# Designing a minibinder for a laccase domain-containing protein

The target is a laccase domain-containing protein from Candidatus Enteromonas, or possibly one domain of it.

Target sequence: MNEIEITNGALSVKTATRGNSIELGEEVEGYYASADTTKKLTIHSSDEVPLFFGIEGKLFGAAKIGFDEIQTKSLLASLRASLVAYGLNVKDIKATIGPCLTFSHCPVERKVIEKLLSDGYQAAAKRTDGVDFLDLPVFVLLELRRLGVEMENIKIGDYDTFENPDLLYSKLRGEKEENPSTASLS

Starting binder: MVKIDRDPVRERFAELFKEPDSAEKMRRYLVEELGKSPSTRVQVDEEAGIVYLIIEGDAFEFDVR

Computed backbone of the complex, before any changes:
């Protein structure tokens, strides 16, 4: 398998597998959204969340979601601002979450989890043997749902980056390489 | 999209929601009894009574209150 492909209507996301390559688009290191839906967008990530989203013909964007973005809820704020700026309906958004860590391999500090629990993110949190874990794709799912993205418009990759060493690089395993994910909206 | 018969699944989830270790019991129900993918994930918001289900890249939510 040279790539992992996740399709969500007109939104296509491809992630290169370990040692392989894919076509690269414009690099996104934080949050990007544009009415120009014709470009390809790329996130290089390891363990952190590569999120792609769009409305066919109207909006195309990407967000690399790491620990800072989770703590500040910057995804909610940025995507809401884009929808307002372009006059678009959140119910039309399609979103795809690429490979990242799940809660089995994402330990977090106690006060981070307490904040998330108080904010209603219980479904993304778990405590096992005195250690608090965060499920990154579920956290992003919950943020998208709170914004109003329809559940049927959200796709989540089935790949934990740490648990799939034959396919994906993981910073948690000490690897310096990143996994490129490239999206297009046709 | 993965095909799910939502009414019986919701009813079974509502029963399992009342039990300890509900998320794992729900996952086993889906995988072992309904034959869904072994990579199926279930997450439960116990306060809201909402079950989130991820199967083969598709996400579902069920209100089990």
């Amino acid at each position: 398998m040279n790539e992992i492909e996740i399709t969500n209507g007109a939104l296509s996301v491809k992630t290169a597998t370990r040692g392989n390559s894919i076509e690269l688009g414009e690099e996104v290191e934080g949050y990007y959204a544009s009415a120009d839906t014709t470009k390809k967008l790329t996130i290089h990530s390891s363990d952190e969340v590569p999120l792609f989203f769009g409305i066919e013909g109207k909006l195309f964007g990407a967000a690399k979601i790491g620990f800072d973005e989770i703590q500040t809820k910057s995804l909610l704020a940025s995507l809401r601002a884009s929808l307002v700026a372009y006059g678009l309906n959140v119910k039309d958004i399609k979103a795809t979450i690429g490979p990242c860590l799940t809660f089995s391999h994402c330990p977090v500090e106690r006060k981070v989890i307490e904040k998330l629990l108080s904010d209603g993110y219980q479904a993304a949190a778990k405590r096992t043997d005195g250690v608090d874990f965060l499920d990154l794709p579920v956290f992003v799912l919950l943020e998208l749902r709170r914004l109003g993205v329809e559940m049927e418009n959200i796709k989540i990759g089935d790949y934990d980056t740490f648990e799939n060493p034959d396919l994906l690089y993981s910073k948690l395993r000490g690897e310096k390489e990143e996994n490129p994910s490239t999206a297009s909206l046709s | 999209m993965v095909k799910i018969d939502r009414d019986p699944v919701r009813e079974r989830f509502a029963e399992l929601f009342k039990e300890p270790d509900s998320a794992e019991k729900m996952r086993r129900y889906l995988v072992e009894e309904l034959g869904k993918s072994p990579s199926t994930r279930v997450q439960v918001d116990e306060e809201a009574g909402i079950v989130y289900l991820i199967i083969e890249g598709d996400a579902f939510e069920f209100d089990v209150r």

All structures and binding effects here are computed, not measured, and may be mistaken.

## The first strand

Is binding impaired by Arg41Ile, which removes the binder's salt bridge to the target's Asp135?

Yes, severely, according to the prediction. The variant finds no reliable placement on the target, probably because a hydrocarbon side chain cannot pair with the aspartate's charge. Arg41 stays.

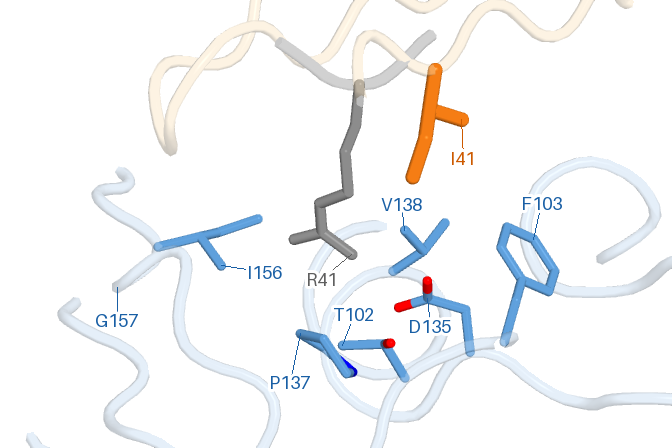
Arg41Ile near the target's Thr102 and Asp135, with the old side chain gray, the new one orange and target residues blue. These views use one predicted model apiece and draw its polar contacts as dashes; the description keeps to bonds found in a majority of the models.

Does Gln43Ala improve, impair or maintain binding? The binder's glutamine rests against the target's Phe103, Ala123 and Val138 and hydrogen-bonds to Asp135.

It is predicted to improve binding, giving a new best design so far. Alanine keeps only the Ala123 and Val138 contacts, and the binder's Ala59 eases away from the target's Met151. Lost contacts do not explain a gain, but a methyl group may fit this nonpolar spot more comfortably.

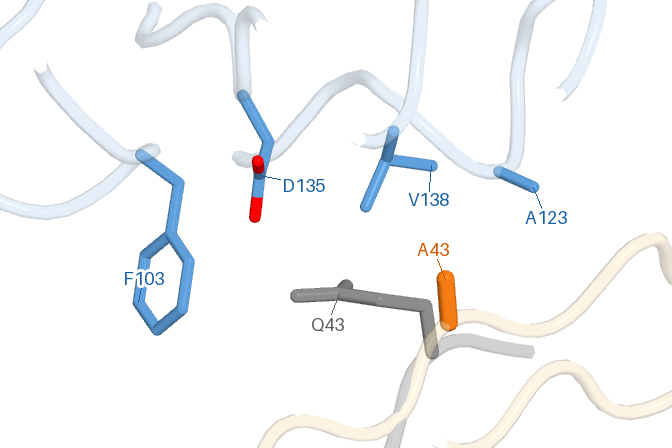
Gln43Ala beside the target's Phe103, Ala123, Asp135 and Val138.

In what direction, if any, would Arg41Lys + Asp45Ser move binding? The binder's Arg41 now touches the target's Thr102 as well as Asp135, and its Asp45 hydrogen-bonds to the target's Gln122.

Downward, in the prediction, so both are dropped. Lysine keeps the salt bridge but loses Thr102, while serine only grazes Gln122 and Ala123. Either loss could be responsible.

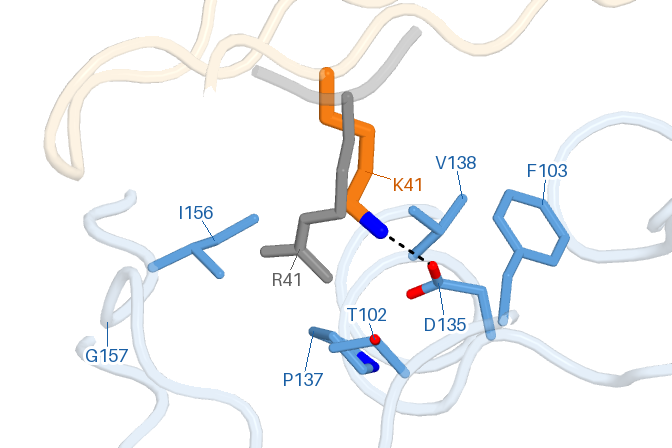
Arg41Lys near the target's Thr102 and Asp135.

## The nonpolar patch and its borders

Does Pro8Lys + Glu47Asp + Ala59Pro give better affinity than the best design so far? In the binder, Pro8 has no lasting target contact, Glu47 brushes the target's Gln122, and Ala59 lightly meets Met151, Ile154 and Ile156.

Yes, predicted affinity is better, and all three carry forward. Lys8 and Asp47 engage the target no more than their predecessors, while Pro59 nestles against Leu141, Met151 and Ile154. Its nonpolar ring plausibly suits that patch, though this round cannot separate the substitutions.

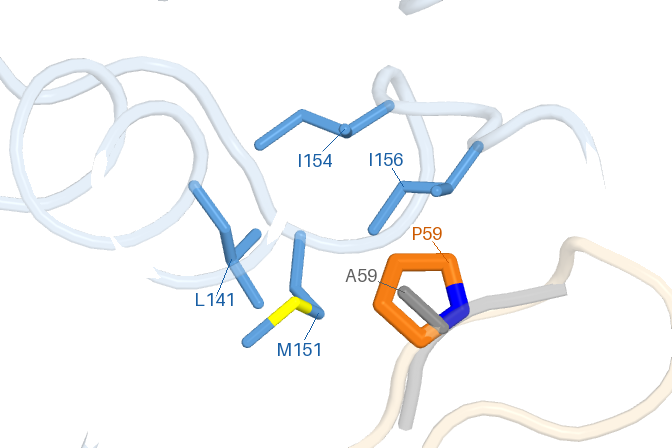
Ala59Pro among the target's Leu141, Met151, Ile154 and Ile156.

Is binding impaired by Ser39Arg + Asp47Phe + Tyr52Gln? The binder's Ser39 hydrogen-bonds to the target's Asp158, Asp47 skims Gln122, and Tyr52 lies against Ala123, Leu142 and Met151.

Yes, the predicted damage is large, and the set is rejected. No convincing complex emerges. Trading an aromatic ring for a polar amide on a greasy surface is a likely cause, but the other changes may contribute.

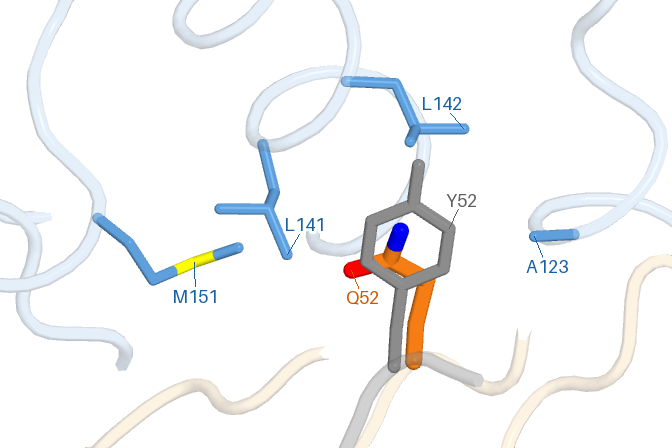
Tyr52Gln facing the target's Ala123, Leu141, Leu142 and Met151.

Would Arg41Leu + Glu56Ser improve, impair or maintain binding? The binder's Arg41 contacts the target's Thr102 and Asp135, while Glu56 just reaches Lys155 and Asp158.

It likely impairs binding greatly, and is discarded. Leu41 hardly meets Asp135, and Ser56 only brushes Asp158. The binder gains a hydrogen bond from Asp45 to Gln122 and contact from Tyr52 to Leu141, but these apparently cannot replace the salt bridge.

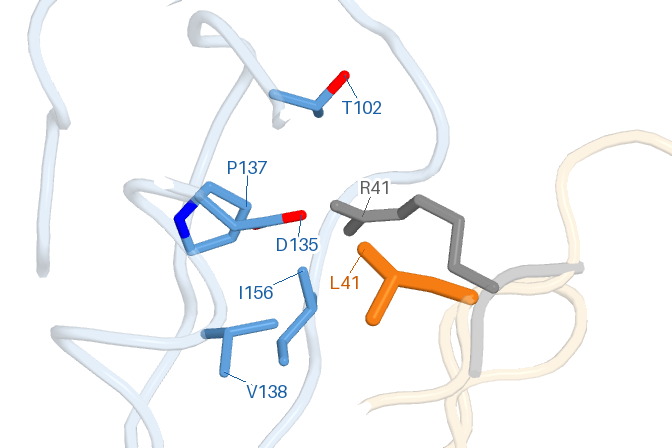
Arg41Leu near the target's Thr102 and Asp135.

Which way, if any, would binding move with Ile54Leu, where the binder's second strand leans on the target's Ile156?

Sharply downward, by prediction, so isoleucine stays. Leucine still leans on Ile156, leaving the drop unexplained by contacts. Isoleucine's branching next to the backbone generally suits strands, which may matter here.

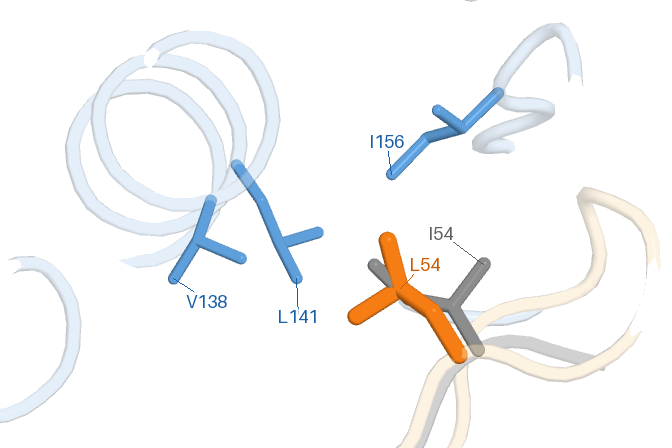
Ile54Leu beside the target's Val138, Leu141 and Ile156.

Does Val44Lys + Glu61Arg give better affinity than the best design so far? The binder's Val44 grazes the target's Gln122 and Ala123, while Glu61 forms a salt bridge with Arg145 and rests on Met151.

No, predicted affinity is about equal, and neither is adopted. Lys44 grazes the same residues. Arg61 keeps Met151 but brings positive charge near Arg145, and the binder's Ala43 loses Ala123. That salt bridge may therefore contribute little.

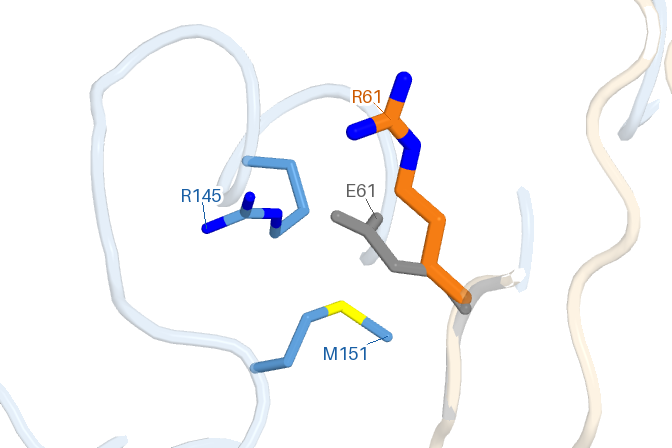
Glu61Arg next to the target's Arg145 and Met151.

## Loops outside the contact surface

Is binding impaired by Glu19Asp + Lys36Phe, at two binder loop positions with no persistent target contact?

Not at all; it is predicted to be enhanced, and this becomes the best design so far. Neither new residue settles against the target, so their contacts offer no explanation. An effect on the binder's own fold is possible.

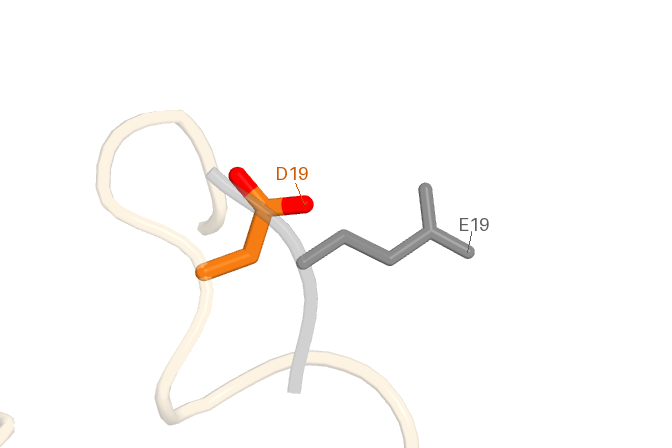
Glu19Asp, with no target residue close enough to be drawn.

## Across the binder's sheet

Does Arg41Glu + Pro59Gly + Phe60Arg improve, impair or maintain binding? The binder's Arg41 now pairs with both Asp135 and Asp158 on the target and touches Thr102. Pro59 sits on Leu141, Met151 and Ile154, and Phe60 skims Met151.

It is expected to impair binding heavily and is not kept. The variant has no dependable bound position. Glutamate would face two like charges and glycine would leave the nonpolar patch bare, though no single change can be blamed.

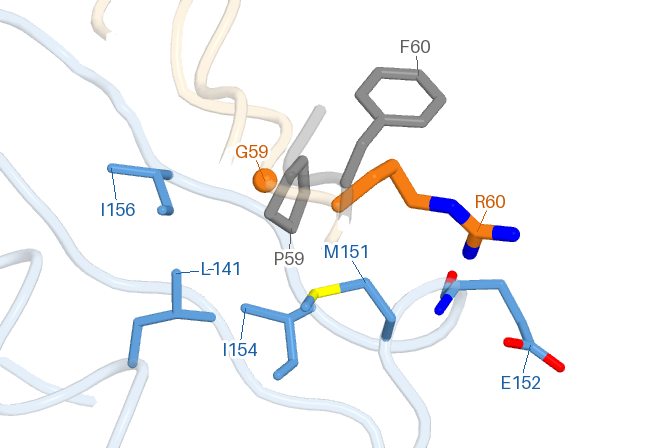
Pro59Gly + Phe60Arg laid onto the earlier design's pose, near the target's Leu141, Met151 and Ile154.

In what direction, if any, would Ala43Tyr + Asp45Asn + Phe60Ile shift binding? The binder's Ala43 sits against the target's Ala123 and Val138, Asp45 rests on Gln122, and Phe60 has slight contact with Met151.

Steeply downward, the prediction says, and all three are dropped. The binder cannot be placed with confidence. Tyrosine may be too bulky where alanine outperforms glutamine, although it is not tested alone.

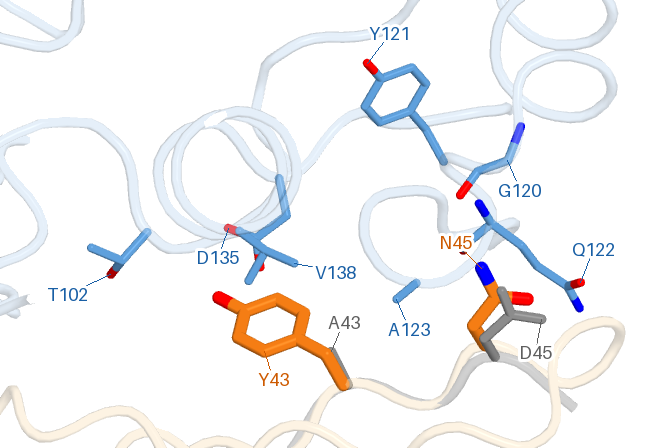
Ala43Tyr + Asp45Asn laid onto the earlier design's pose, near the target's Gln122, Ala123 and Val138.

Does Ile54Leu, tried with Asp19 and Phe36 now in the binder, give better affinity than the best design so far? Here Ile54 contacts the target's Ile156 and Asp158.

No, predicted affinity is poorer, and isoleucine remains. Leucine holds Ile156 but loses Asp158, suggesting that its shape fits this version of the binder less well.

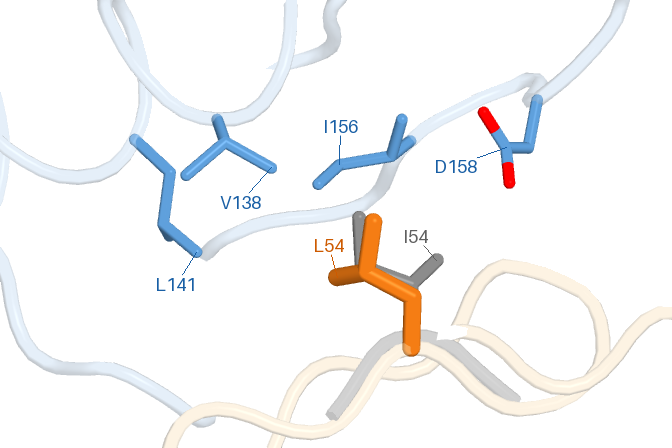
Ile54Leu near the target's Ile156 and Asp158.

Is binding impaired by Asp47Arg + Ile54Ala? The binder's Asp47 brushes the target's Gln122, while Ile54 meets Ile156 and Asp158.

Yes, greatly in the prediction, so the pair is set aside. No trustworthy complex forms. Alanine is probably too short to cover Ile156, though the charge reversal at 47 could also matter.

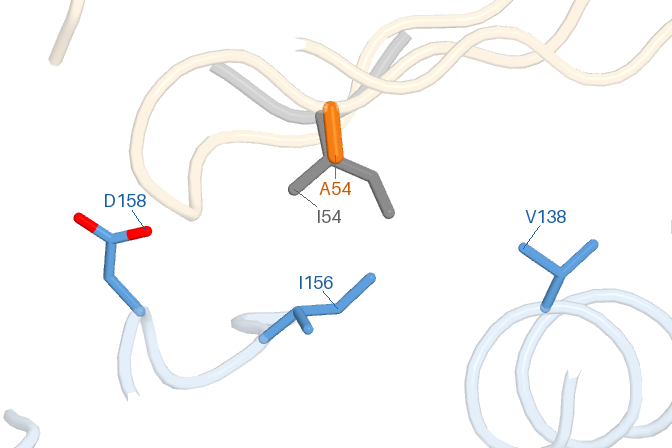
Ile54Ala near the target's Val138, Ile156 and Asp158.

Would Arg41Lys + Pro59Arg improve, impair or maintain binding? The binder's Arg41 touches the target's Thr102 and bridges Asp135 and Asp158, while Pro59 covers Leu141, Met151 and Ile154.

It likely impairs binding severely and is rejected. The variant's position on the target is uncertain. Lysine may struggle to serve two aspartates, and arginine at 59 would put a long, charged group on a nonpolar surface.

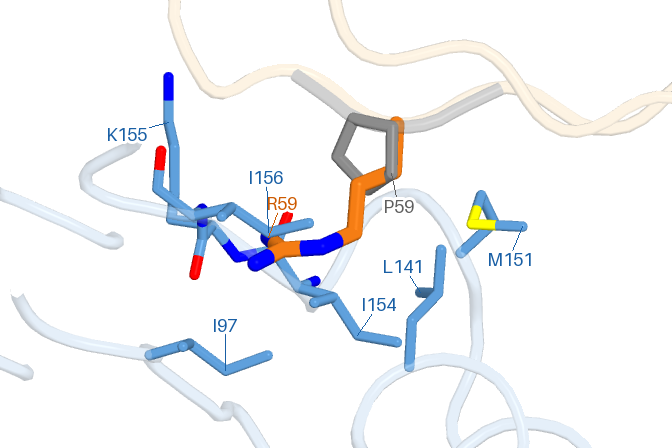
Pro59Arg laid onto the earlier design's pose, near the target's Leu141, Met151 and Ile154.

Which way, if any, would Tyr52Phe + Glu61Lys move binding? The binder's Tyr52 lies on the target's Ala123, Leu142 and Met151, and Glu61 pairs with Arg145 while touching Met151.

Downward, as modelled, so neither is kept. Phe52 retains tyrosine's contacts and adds Leu141, while Lys61 keeps only Met151. The target's Ala123 also exchanges the binder's Ala43 for Asp45 as a partner. Since the earlier variant with Arg61 holds steady, the lost salt bridge is a doubtful explanation; the missing tyrosine hydroxyl might matter.

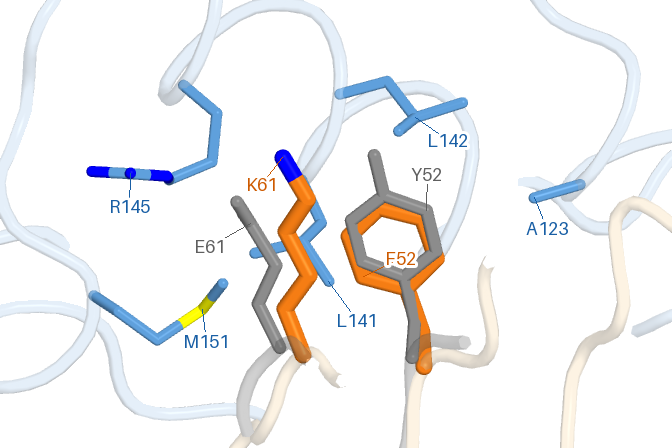
Tyr52Phe + Glu61Lys beside the target's Leu142, Arg145 and Met151.

## The first helix, the strands and their loops

Does Phe13Leu + Ile54Leu give better affinity than the best design so far? Phe13, in the binder's first helix, has no regular target contact, and Ile54 meets the target's Ile156 and Asp158.

Yes, predicted affinity is better, and both carry forward. Leu13 makes no lasting contact either, and Leu54 keeps just Ile156. Because Ile54Leu alone fares worse in the same design, the change at 13 appears to make the difference, perhaps by repacking the binder to accommodate Leu54.

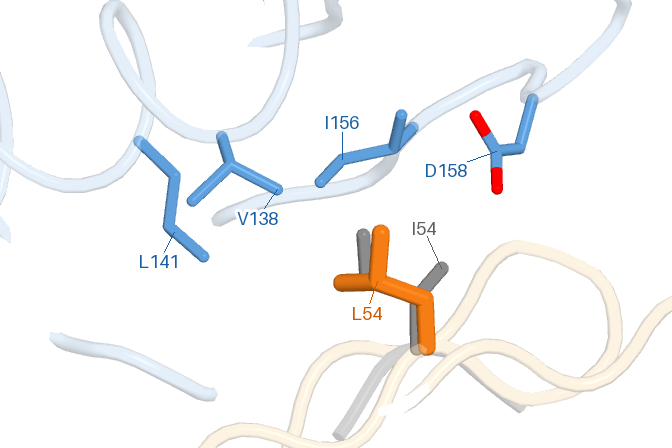
Ile54Leu near the target's Val138, Leu141, Ile156 and Asp158.

Is binding impaired by Asp45Ile + Pro59Leu? The binder's Asp45 rests on the target's Gln122, and Pro59 on Leu141, Met151 and Ile154.

Yes, the prediction is much worse, and both are discarded. The binder shifts: Ile45 takes over Ala123 and Val138 from Ala43, and Leu59 holds only Met151. The binder's Asp47 trades a backbone hydrogen bond with Gln122 for a salt bridge to Arg145, and its Glu56 nears the like-charged Asp158. The added nonpolar bulk seems to push the sheet into a poorer fit.

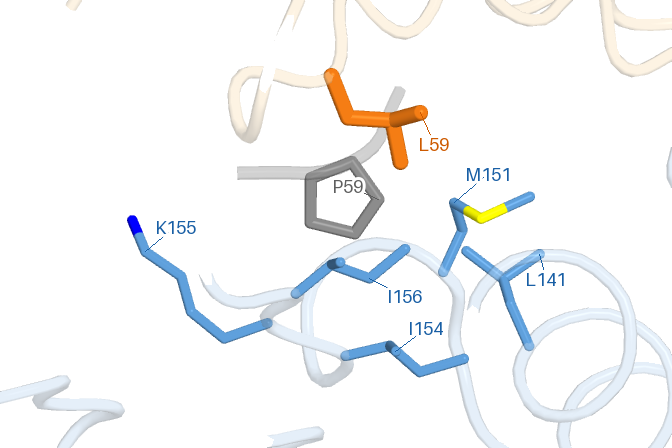
Pro59Leu near the target's Leu141, Met151 and Ile154.

Does Glu46Tyr, at a binder loop residue that only skims the target's Gln122, improve, impair or maintain binding?

It likely maintains binding and is not adopted. Tyrosine also just skims Gln122, so this position probably lies too far out to matter much.

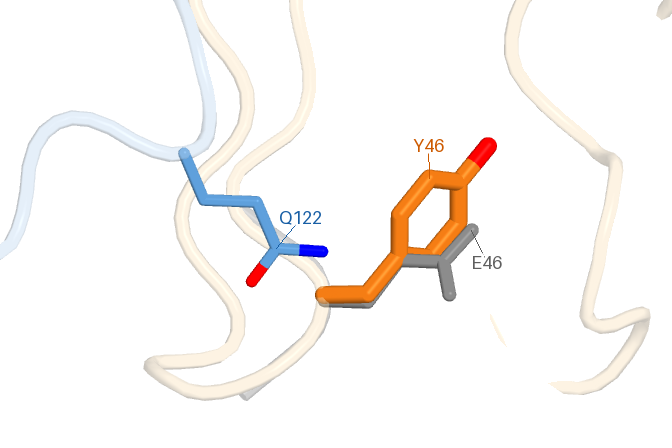
Glu46Tyr beside the target's Gln122.

## The whole interface

The best design overall carries Pro8Lys + Phe13Leu + Glu19Asp + Lys36Phe + Gln43Ala + Glu47Asp + Ile54Leu + Ala59Pro. It is predicted to bind far better than the start, with a confidently modelled interface.

Final binder: MVKIDRDKVRERLAELFKDPDSAEKMRRYLVEELGFSPSTRVAVDEDAGIVYLLIEGDPFEFDVR

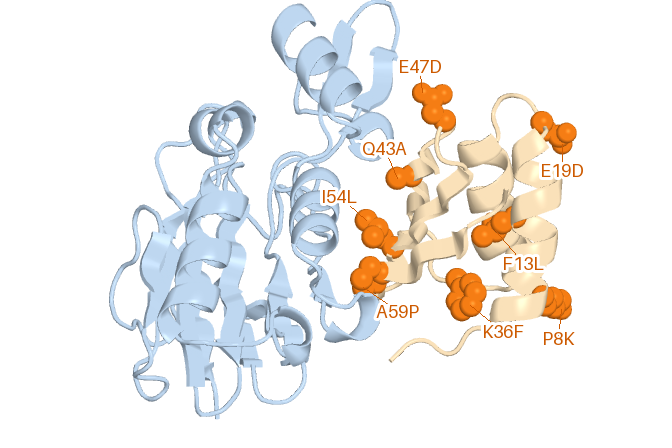
The final complex, with the target pale blue, the binder pale orange and side chains that differ from the start as orange spheres.

The predictions favor arginine at binder position 41, pairing with the target's Asp135 and Asp158; every variant that replaces it fares worse. Against the target's nonpolar surface, they favor a small alanine at 43 on Ala123 and Val138, tyrosine at 52 on Ala123, Leu142 and Met151, and compact proline at 59 on Leu141, Met151 and Ile154. Position 54 suits a branched nonpolar side chain against Ile156, with leucine favored only alongside the binder's Leu13.

Around these, the binder's Gly57 makes a backbone hydrogen bond to the target's Ile156, Asp45 and Asp47 meet Gln122, and Asp58 pairs with Lys155. Glu61 pairs with Arg145, though that bridge looks dispensable.

The predictions argue against nonpolar or acidic residues at 41, bulk at 43, a polar amide at 52, alanine at 54, and glycine or larger side chains at 59. Most of those warnings come from combined substitutions, so each is tentative on its own.